Engineer: The target is peptide-methionine (R)-S-oxide reductase from Pseudomonadota, with this sequence: MALAQKIEKLVLSDKEWRMKLTEKQFKILRKEGTEKPWSSPLNDEKREGVYHCAGCDLALFTSEMKYDSGTGWPSFYTHIEDALETKLDFKLIVPRTEYHCARCGGHQGHVFKDGPEPTGQRWCNNGEALRFVPHEKG

The starting design is an 81-residue minibinder: LSEELAKLFQEILQMFAADIESYVYEIKKYPGTPKSDYYFDKMKKFLKEKLRKLKKKRGLDSDDDDDDDDVEDFIYQLLKQ

This is the structural model for those sequences.
């Protein structure tokens, strides 16, 4: 169980984010864009390791949480405790649950209830919003 | 997407739900194929025209390249579901 410690927020201006991020990363992380399905090399990433927020490097998912959803986006059935925050998203007809990095607020994706056991959840992430760090084999 | 843009797309979804559902179905049916690309392009043209008309009705500026990008992003969000 996490110690219920709050992640200290990282707040930067849009100008500062544009200096740190590629244009594609900025549009996704800061403007809630969605990448083209099947465009991320992380769809095919099978190595053991950790998926970090591309904006602030907070660890968000482990490779054990990842599964093949067949949707064209990197998909996880859960997340690292306290790493993500959610909000309702009313941009489409049916409300969706948006999630973002708990530290920098960078948009990551949407969570759905059509995922696998044990959670029944599908955390559908933009690959451009992630940085994968493989484990070294010890 | 801005709040104003999101409201415009919500109106389009409400008015044209059946057409949009049909395009999404066809695009998802054969992912990565020319047939899927064909329906994606048809949907994009359809939505761009509706967006342009709605912007004009509301007195908003319309730029073809910006509308193209906004519509593509909107379609990707719909395909996530």
């Amino acid at each position: 169980m996490a110690l219920a410690q709050k992640i200290e927020k990282l707040v930067l201006s849009d100008k500062e984010w544009r200096m740190k991020l590629t244009e594609k990363q900025f549009k996704i992380l800061r403007k809630e864009g969605t990448e083209k399905p099947w465009s991320s090399p992380l769809n095919d990433e099978k190595r053991e390791g950790v998926y970090h927020c591309a904006g602030c490097d907070l660890a968000l998912f482990t490779s054990e949480m990842k599964y093949d959803s067949g949707t064209g986006w990197p998909s996880f059935y859960t997340h690292i405790e306290d790493a993500l925050e959610t909000k309702l998203d009313f941009k489409l007809i049916v409300p969706r649950t948006e999630y973002h990095c708990a530290r920098c607020g960078g948009h990551q994706g949407h969570v759905f209830k059509d995922g696998p056991e044990p959670t029944g959840q599908r955390w559908c992430n933009n690959g451009e919003a992630l940085r994968f760090v493989p484990h070294e084999k010890g | 997407l801005s709040e104003e843009l999101a409201k415009l797309f919500q109106e389009i979804l409400q008015m044209f739900a059946a057409d949009i559902e049909s395009y999404v179905y066809e695009i998802k049916k054969y992912p990565g194929t020319p047939k899927s690309d064909y329906y994606f392009d048809k949907m994009k043209k359809f939505l761009k025209e509706k967006l342009r008309k709605l912007k004009k009705k509301r007195g908003l500026d319309s730029d073809d390249d910006d509308d193209d990008d906004d519509v593509e992003d909107f379609i990707y969000q719909l395909l996530k579901q």

Where does it sit?

Analyst: Its first helix meets the target loop from Phe90 to Ile93. Its third helix reaches that loop too, along with target Thr34 to Pro37, Trp73 and strand residues including Arg96. All structures and outcomes here are computed predictions, with no binding measurements behind them.

Engineer: With that as the baseline, what do the binder substitutions Leu1Ala + Phe74Ala do?

Analyst: Terminal Leu1 rests against target Lys91, and Phe74, in helix 3, against target Leu92. Predicted affinity decreases sharply, and the binder can no longer be placed reliably. Lost hydrophobic contact is the likely cause, though the two effects cannot be separated.

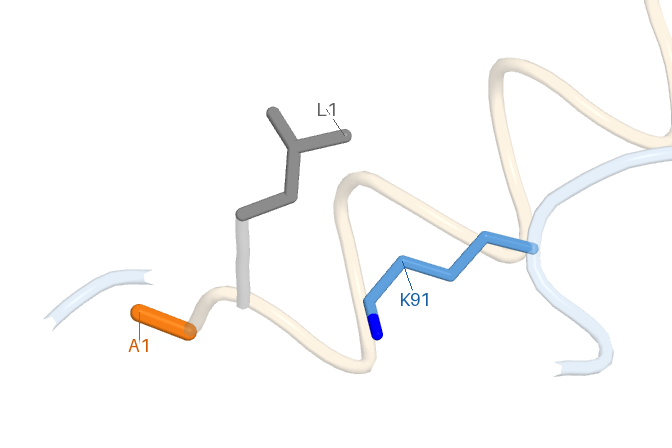
Leu1Ala is overlaid on the earlier pose, with the old side chain gray, the new one orange and target Lys91 blue. These views use one predicted model apiece and draw its polar contacts as dashes; a bond that most other predictions lack is treated as absent in the text.

Engineer: What about Ala18Lys + Lys80Met?

Analyst: Ala18, in helix 1, has no stable target contact. Lys80, in helix 3, touches target Thr34, Trp73 and Cys124 and hydrogen-bonds to His110, but lies near the target's positive Arg96. Predicted affinity increases greatly, making this the baseline. Met80 nestles against target Trp73, Phe112 and Cys124 and keeps a backbone hydrogen bond to Arg122. Relief of charge repulsion plausibly helps, although neither substitution appears alone.

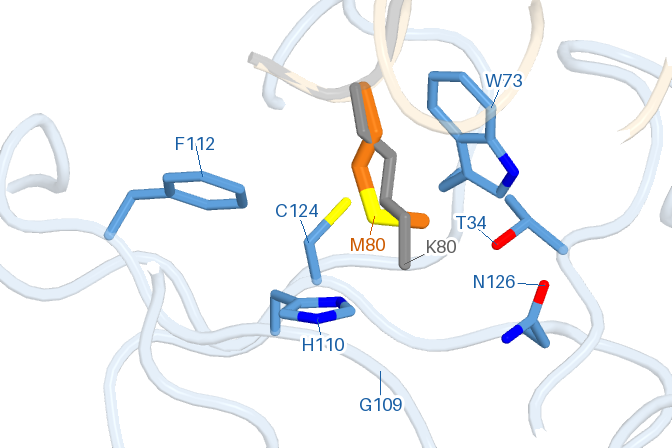
Lys80Met is shown with target Thr34, Trp73, His110, Phe112 and Cys124.

Engineer: And Leu78Val?

Analyst: Leu78, in helix 3, leans on target Leu92. Predicted affinity is essentially unchanged, so the baseline stays. The shorter valine only grazes Leu92, suggesting that full contact here is dispensable.

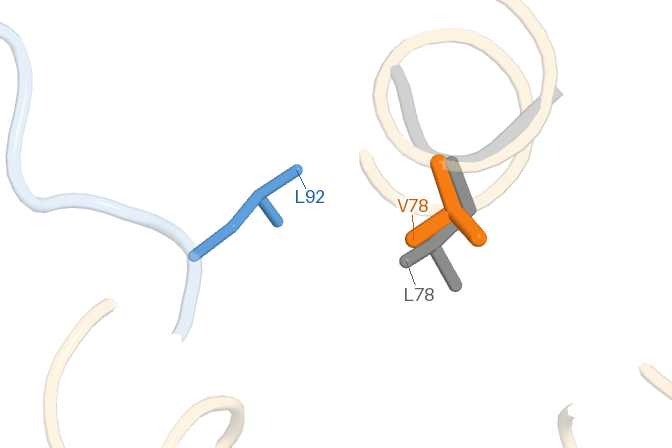
Leu78Val is shown with target Leu92.

Engineer: How does Gln77Tyr fare?

Analyst: Gln77, in helix 3, lies against target Arg96 and hydrogen-bonds to it. There is a large decrease in predicted affinity. Tyrosine bonds to target Asp89 and touches Leu92, Arg96 and His110, but binder Leu78 and Gln81 lose contact with Leu92. The ring may be crowding out its neighbors.

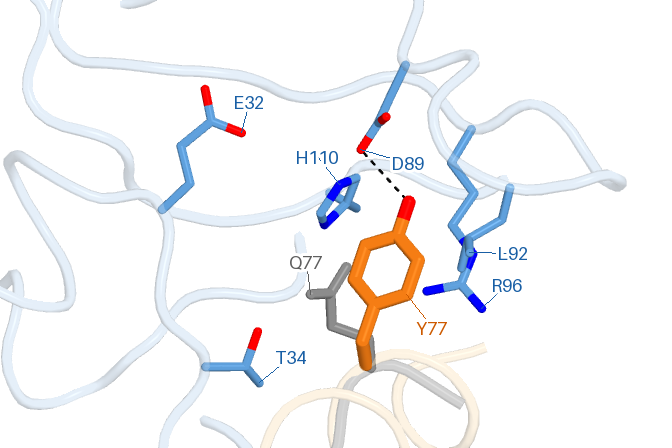
Gln77Tyr appears among target Asp89, Leu92, Arg96 and His110.

Engineer: And the combination Asp73Asn + Gln77Tyr?

Analyst: Asp73, a turn before Gln77, hydrogen-bonds to the backbone of target Thr34. Predicted affinity decreases against the baseline. Asparagine keeps that bond and tyrosine again reaches target Asp89, but binder Leu13 and Gln14 lose their hold on the target loop. Both tyrosine designs sacrifice loop contacts, which may explain their losses.

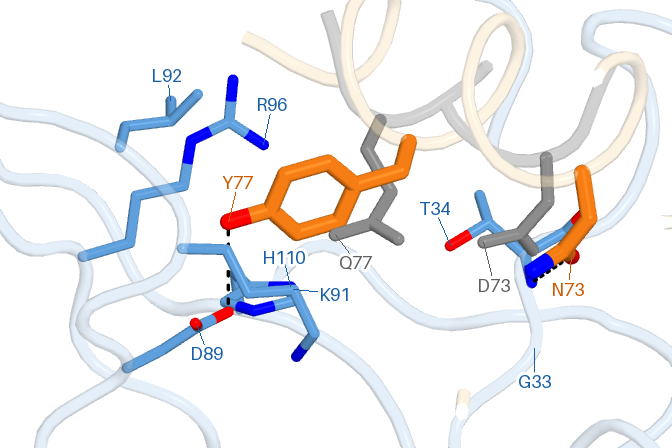
Asp73Asn + Gln77Tyr appears with target Thr34, Asp89, Leu92 and Arg96.

Engineer: What happens with Leu1Tyr + Gln77Gly + Leu78Gln?

Analyst: The original residues contact target Lys91, Arg96 and Leu92, respectively. Predicted affinity decreases steeply. Tyr1 merely brushes target Lys31, and Gly77 holds Arg96 only through a backbone bond. Gln78 bonds to the target loop's backbone, but binder Ala6, Gln10 and Gln14 lose loop contacts. Glycine may also destabilize helix 3, though no single substitution can be blamed.

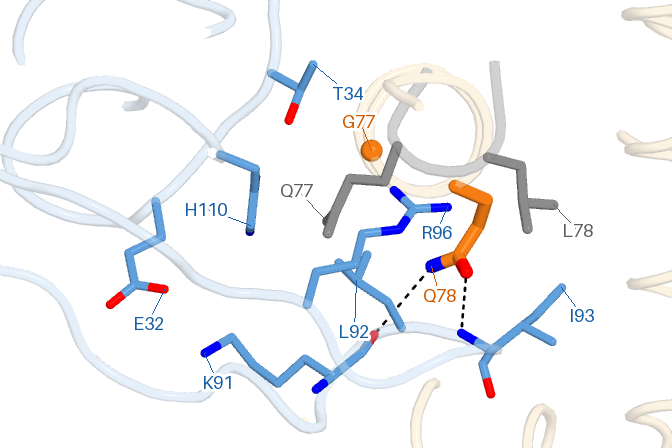
Gln77Gly + Leu78Gln is drawn with target Lys91, Leu92, Ile93 and Arg96.

Engineer: What about Gly32Arg?

Analyst: Gly32 sits in a binder loop, with no lasting target contact. Predicted affinity increases, and this design becomes the baseline. Arginine lies against target Trp38, probably extending the interface, since its long, cationic side chain suits an aromatic ring.

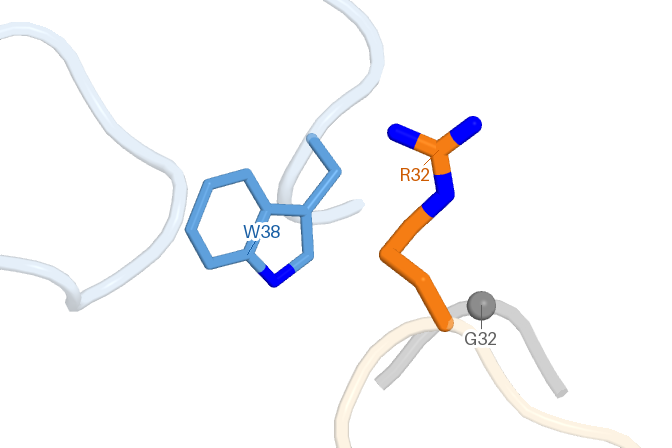
Gly32Arg is shown with target Trp38.

Engineer: And Ala6Gln + Asp69Glu?

Analyst: Ala6, in helix 1, touches target Lys91, while Asp69, in helix 3, has no regular partner. Predicted affinity holds steady, and neither is kept. Gln6 still touches Lys91, and Glu69 forms a salt bridge with target Lys27. Binder Gln10 loses its packing against Lys91, possibly offsetting any gain.

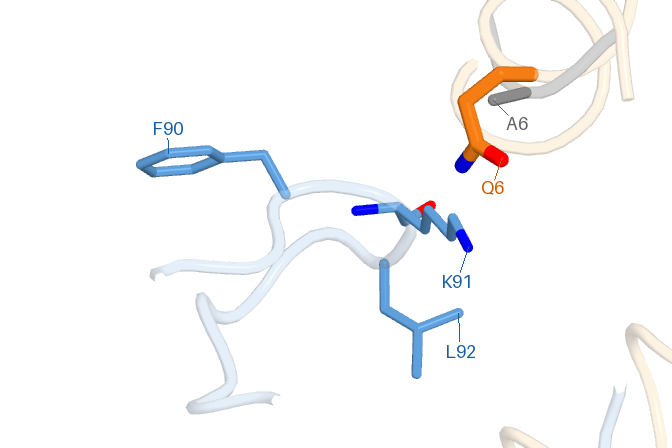
Ala6Gln appears with target Phe90, Lys91 and Leu92.

Engineer: What does Arg52Lys do?

Analyst: Arg52, in helix 2, lies outside the interface. Predicted affinity stays about level, and the baseline stands. Lysine preserves the charge and likewise finds no target partner.

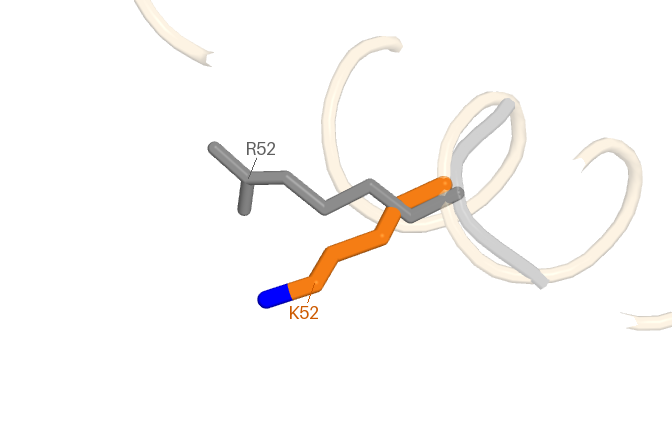
Arg52Lys is shown with no target residue nearby.

Engineer: How about Ala6Gln + Gln14Leu + Asp61Glu?

Analyst: In helix 1, Ala6 touches target Lys91 and Gln14 touches Ile93, while Asp61, in a binder loop, has no target partner. This design increases predicted affinity and becomes the baseline. Gln6 hydrogen-bonds to the Lys91 backbone, Leu14 meets Ile93, and Glu61 stays unengaged. Leucine against isoleucine is a plausible hydrophobic gain, especially as the earlier Gln6 design is neutral, but its effect is not isolated.

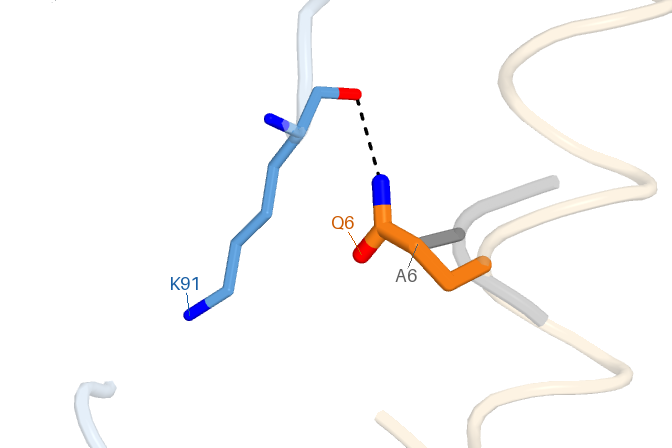
Ala6Gln is drawn with target Lys91.

Engineer: And Asp68Glu?

Analyst: Asp68, in helix 3, makes no consistent target contact. Predicted affinity hardly moves, so aspartate stays. The longer acid gains no partner either.

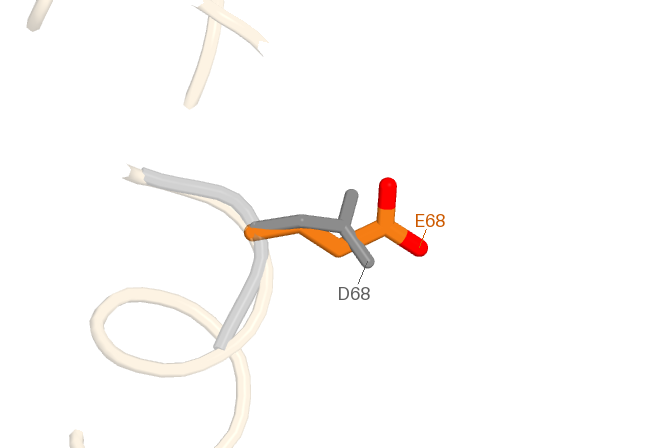
Asp68Glu appears with no target residue in range.

Engineer: What about Phe16Asn + Tyr25Lys?

Analyst: Both are helix 1 positions outside the interface. The baseline remains, as predicted affinity is much the same. Neither replacement engages the target, and hydrogen bonds from binder Gln10 to target Lys91 and binder Gln81 to target Arg122 disappear without evident cost.

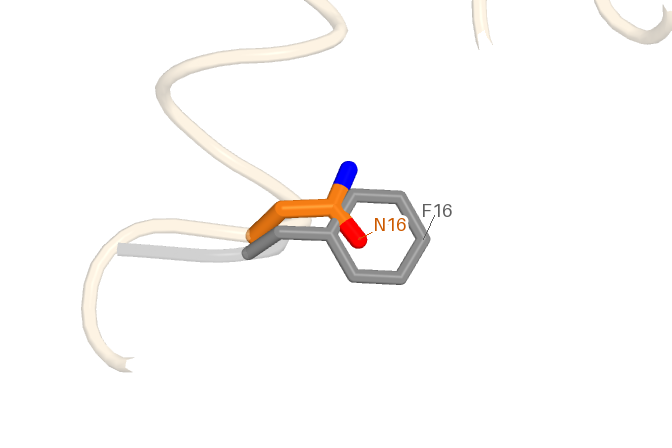
Phe16Asn is drawn without any nearby target residue.

Engineer: And Glu26Lys + Glu49Lys + Asp65Glu?

Analyst: These acids, one in each helix, have no stable target contacts. Predicted affinity shows no real change, and nothing carries forward. The replacements also stay clear of the target, which probably explains why two charge reversals matter so little.

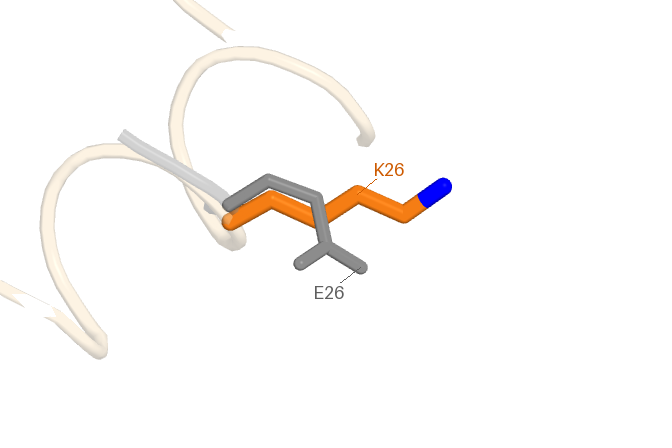
Glu26Lys is shown with no target residue close by.

Engineer: How does Ser36Ala + Asp68Glu + Asp69Glu fare?

Analyst: Ser36, in helix 2, and Asp68 are off the interface, while Asp69 grazes target Lys27. Predicted affinity is about the same, leaving the baseline in place. Only Glu69 gains a contact, a salt bridge with Lys27, whose benefit may be limited by competition with water.

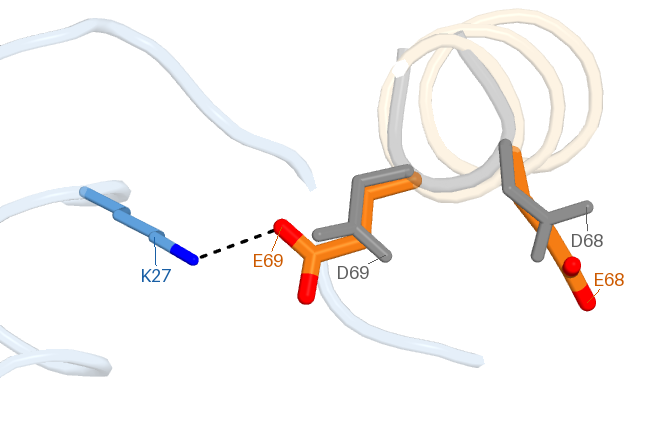
Asp68Glu + Asp69Glu appears with target Lys27.

Engineer: And Pro34Lys + Asp69Glu?

Analyst: Binder Pro34, in helix 2, has no target partner, and Asp69 again just reaches target Lys27. Predicted affinity stays flat, so neither is adopted. Lys34 is unengaged, the salt bridge returns, and binder Leu79 meets target Trp73. These added contacts apparently count for little.

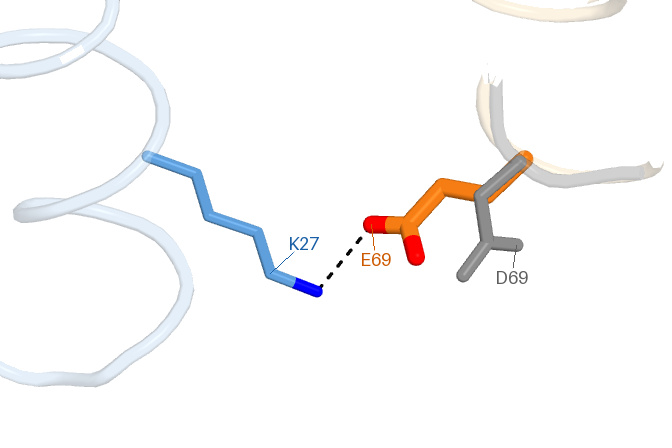
Asp69Glu is drawn with target Lys27.

Engineer: What happens with Glu4Lys + Glu49Lys + Met80Ala?

Analyst: The glutamates, in helices 1 and 2, are outside the interface, whereas Met80 touches target Trp73, Phe112 and Cys124. Predicted affinity is roughly unchanged, and the baseline holds. The lysines find no partners, Ala80 retains Trp73 and the backbone bond to target Arg122, and binder Leu79 also reaches Trp73. The earlier gain may therefore owe more to removing Lys80 than to methionine's bulk.

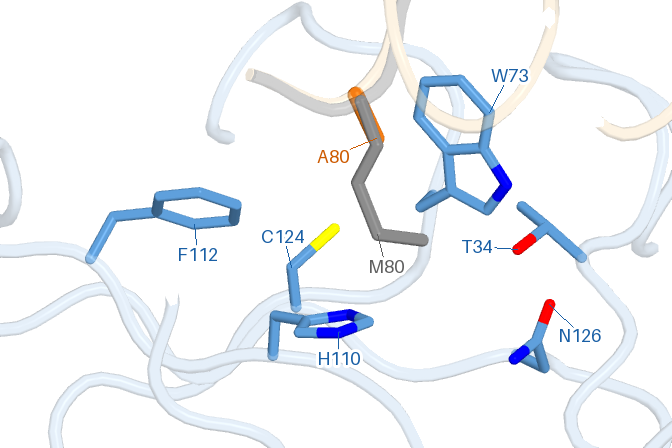
Met80Ala appears among target Trp73, Phe112 and Cys124.

Engineer: What about Leu13Ile + Leu14His + Leu78Thr?

Analyst: In helix 1, Leu13 contacts target Leu92 and Ile93, and Leu14 contacts Ile93. Leu78 meets Leu92 from helix 3. Predicted affinity decreases greatly, and no reliable binding arrangement emerges. Two more polar side chains probably erode the hydrophobic patch, and beta-branched isoleucine and threonine suit helices less well, but the individual contributions are unknown.

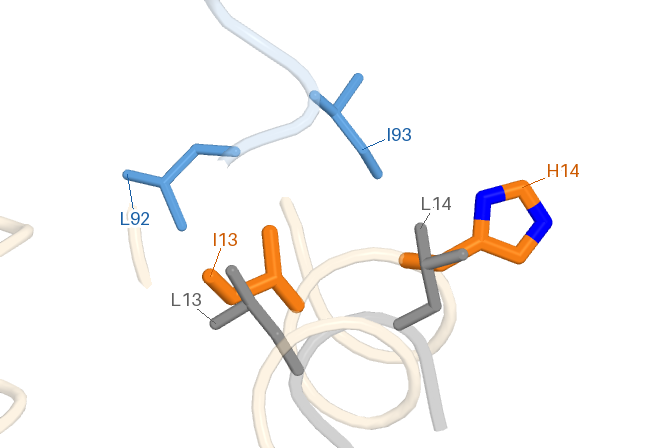
Leu13Ile + Leu14His is shown with target Leu92 and Ile93.

Engineer: And Leu5Thr + Ser36Ala?

Analyst: Neither Leu5, in helix 1, nor Ser36, in helix 2, holds the target. Predicted affinity barely shifts, and neither substitution is kept. The new residues remain outside the interface too.

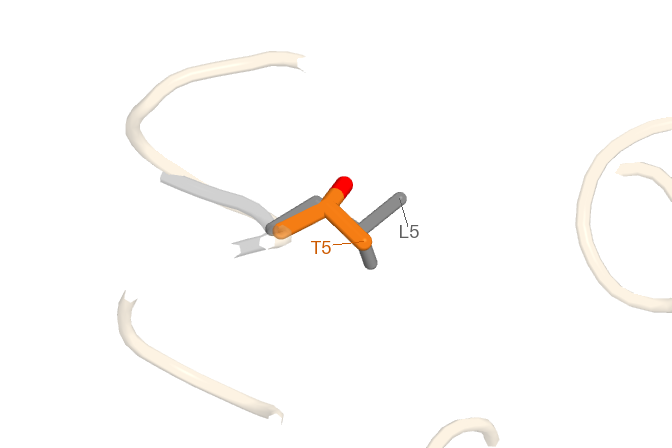
Leu5Thr is shown with no neighboring target residue.

Engineer: Which design is best overall?

Analyst: The one carrying Ala6Gln + Gln14Leu + Ala18Lys + Gly32Arg + Asp61Glu + Lys80Met, for which predicted affinity increases greatly over the start, with a confidently modelled interface. Its sequence is: LSEELQKLFQEILLMFAKDIESYVYEIKKYPRTPKSDYYFDKMKKFLKEKLRKLKKKRGLESDDDDDDDDVEDFIYQLLMQ

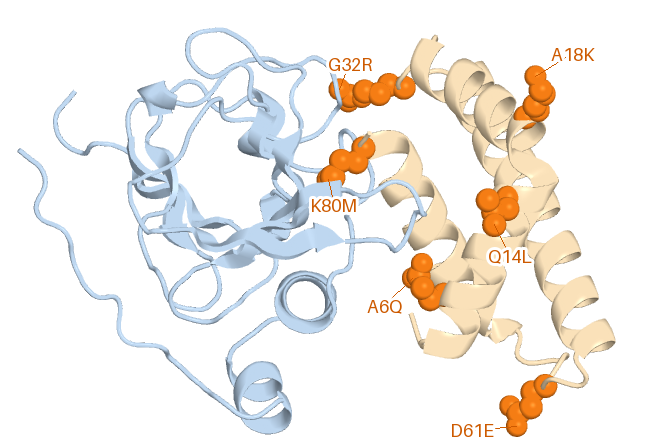
The final complex has the target in pale blue, the binder in pale orange and the changed side chains as orange spheres.

Engineer: What does this target want from a binder?

Analyst: The predictions favor hydrophobic side chains at binder positions 13, 14, 74 and 78 around target Leu92 and Ile93, with valine tolerated at 78. Binder Gln6 and Gln10 hydrogen-bond to that loop's backbone, while binder Asp73 and Tyr76 hold the target's Thr34 to Pro37 stretch. Also favored are glutamine at 77 beside target Arg96, arginine at 32 against target Trp38, and an uncharged residue such as methionine or alanine at 80.

They argue against tyrosine at 77, probably against lysine at 80, and against stripping several hydrophobic contacts from the target loop at once. A salt bridge to target Lys27 and substitutions that stay outside the interface offer little predicted gain.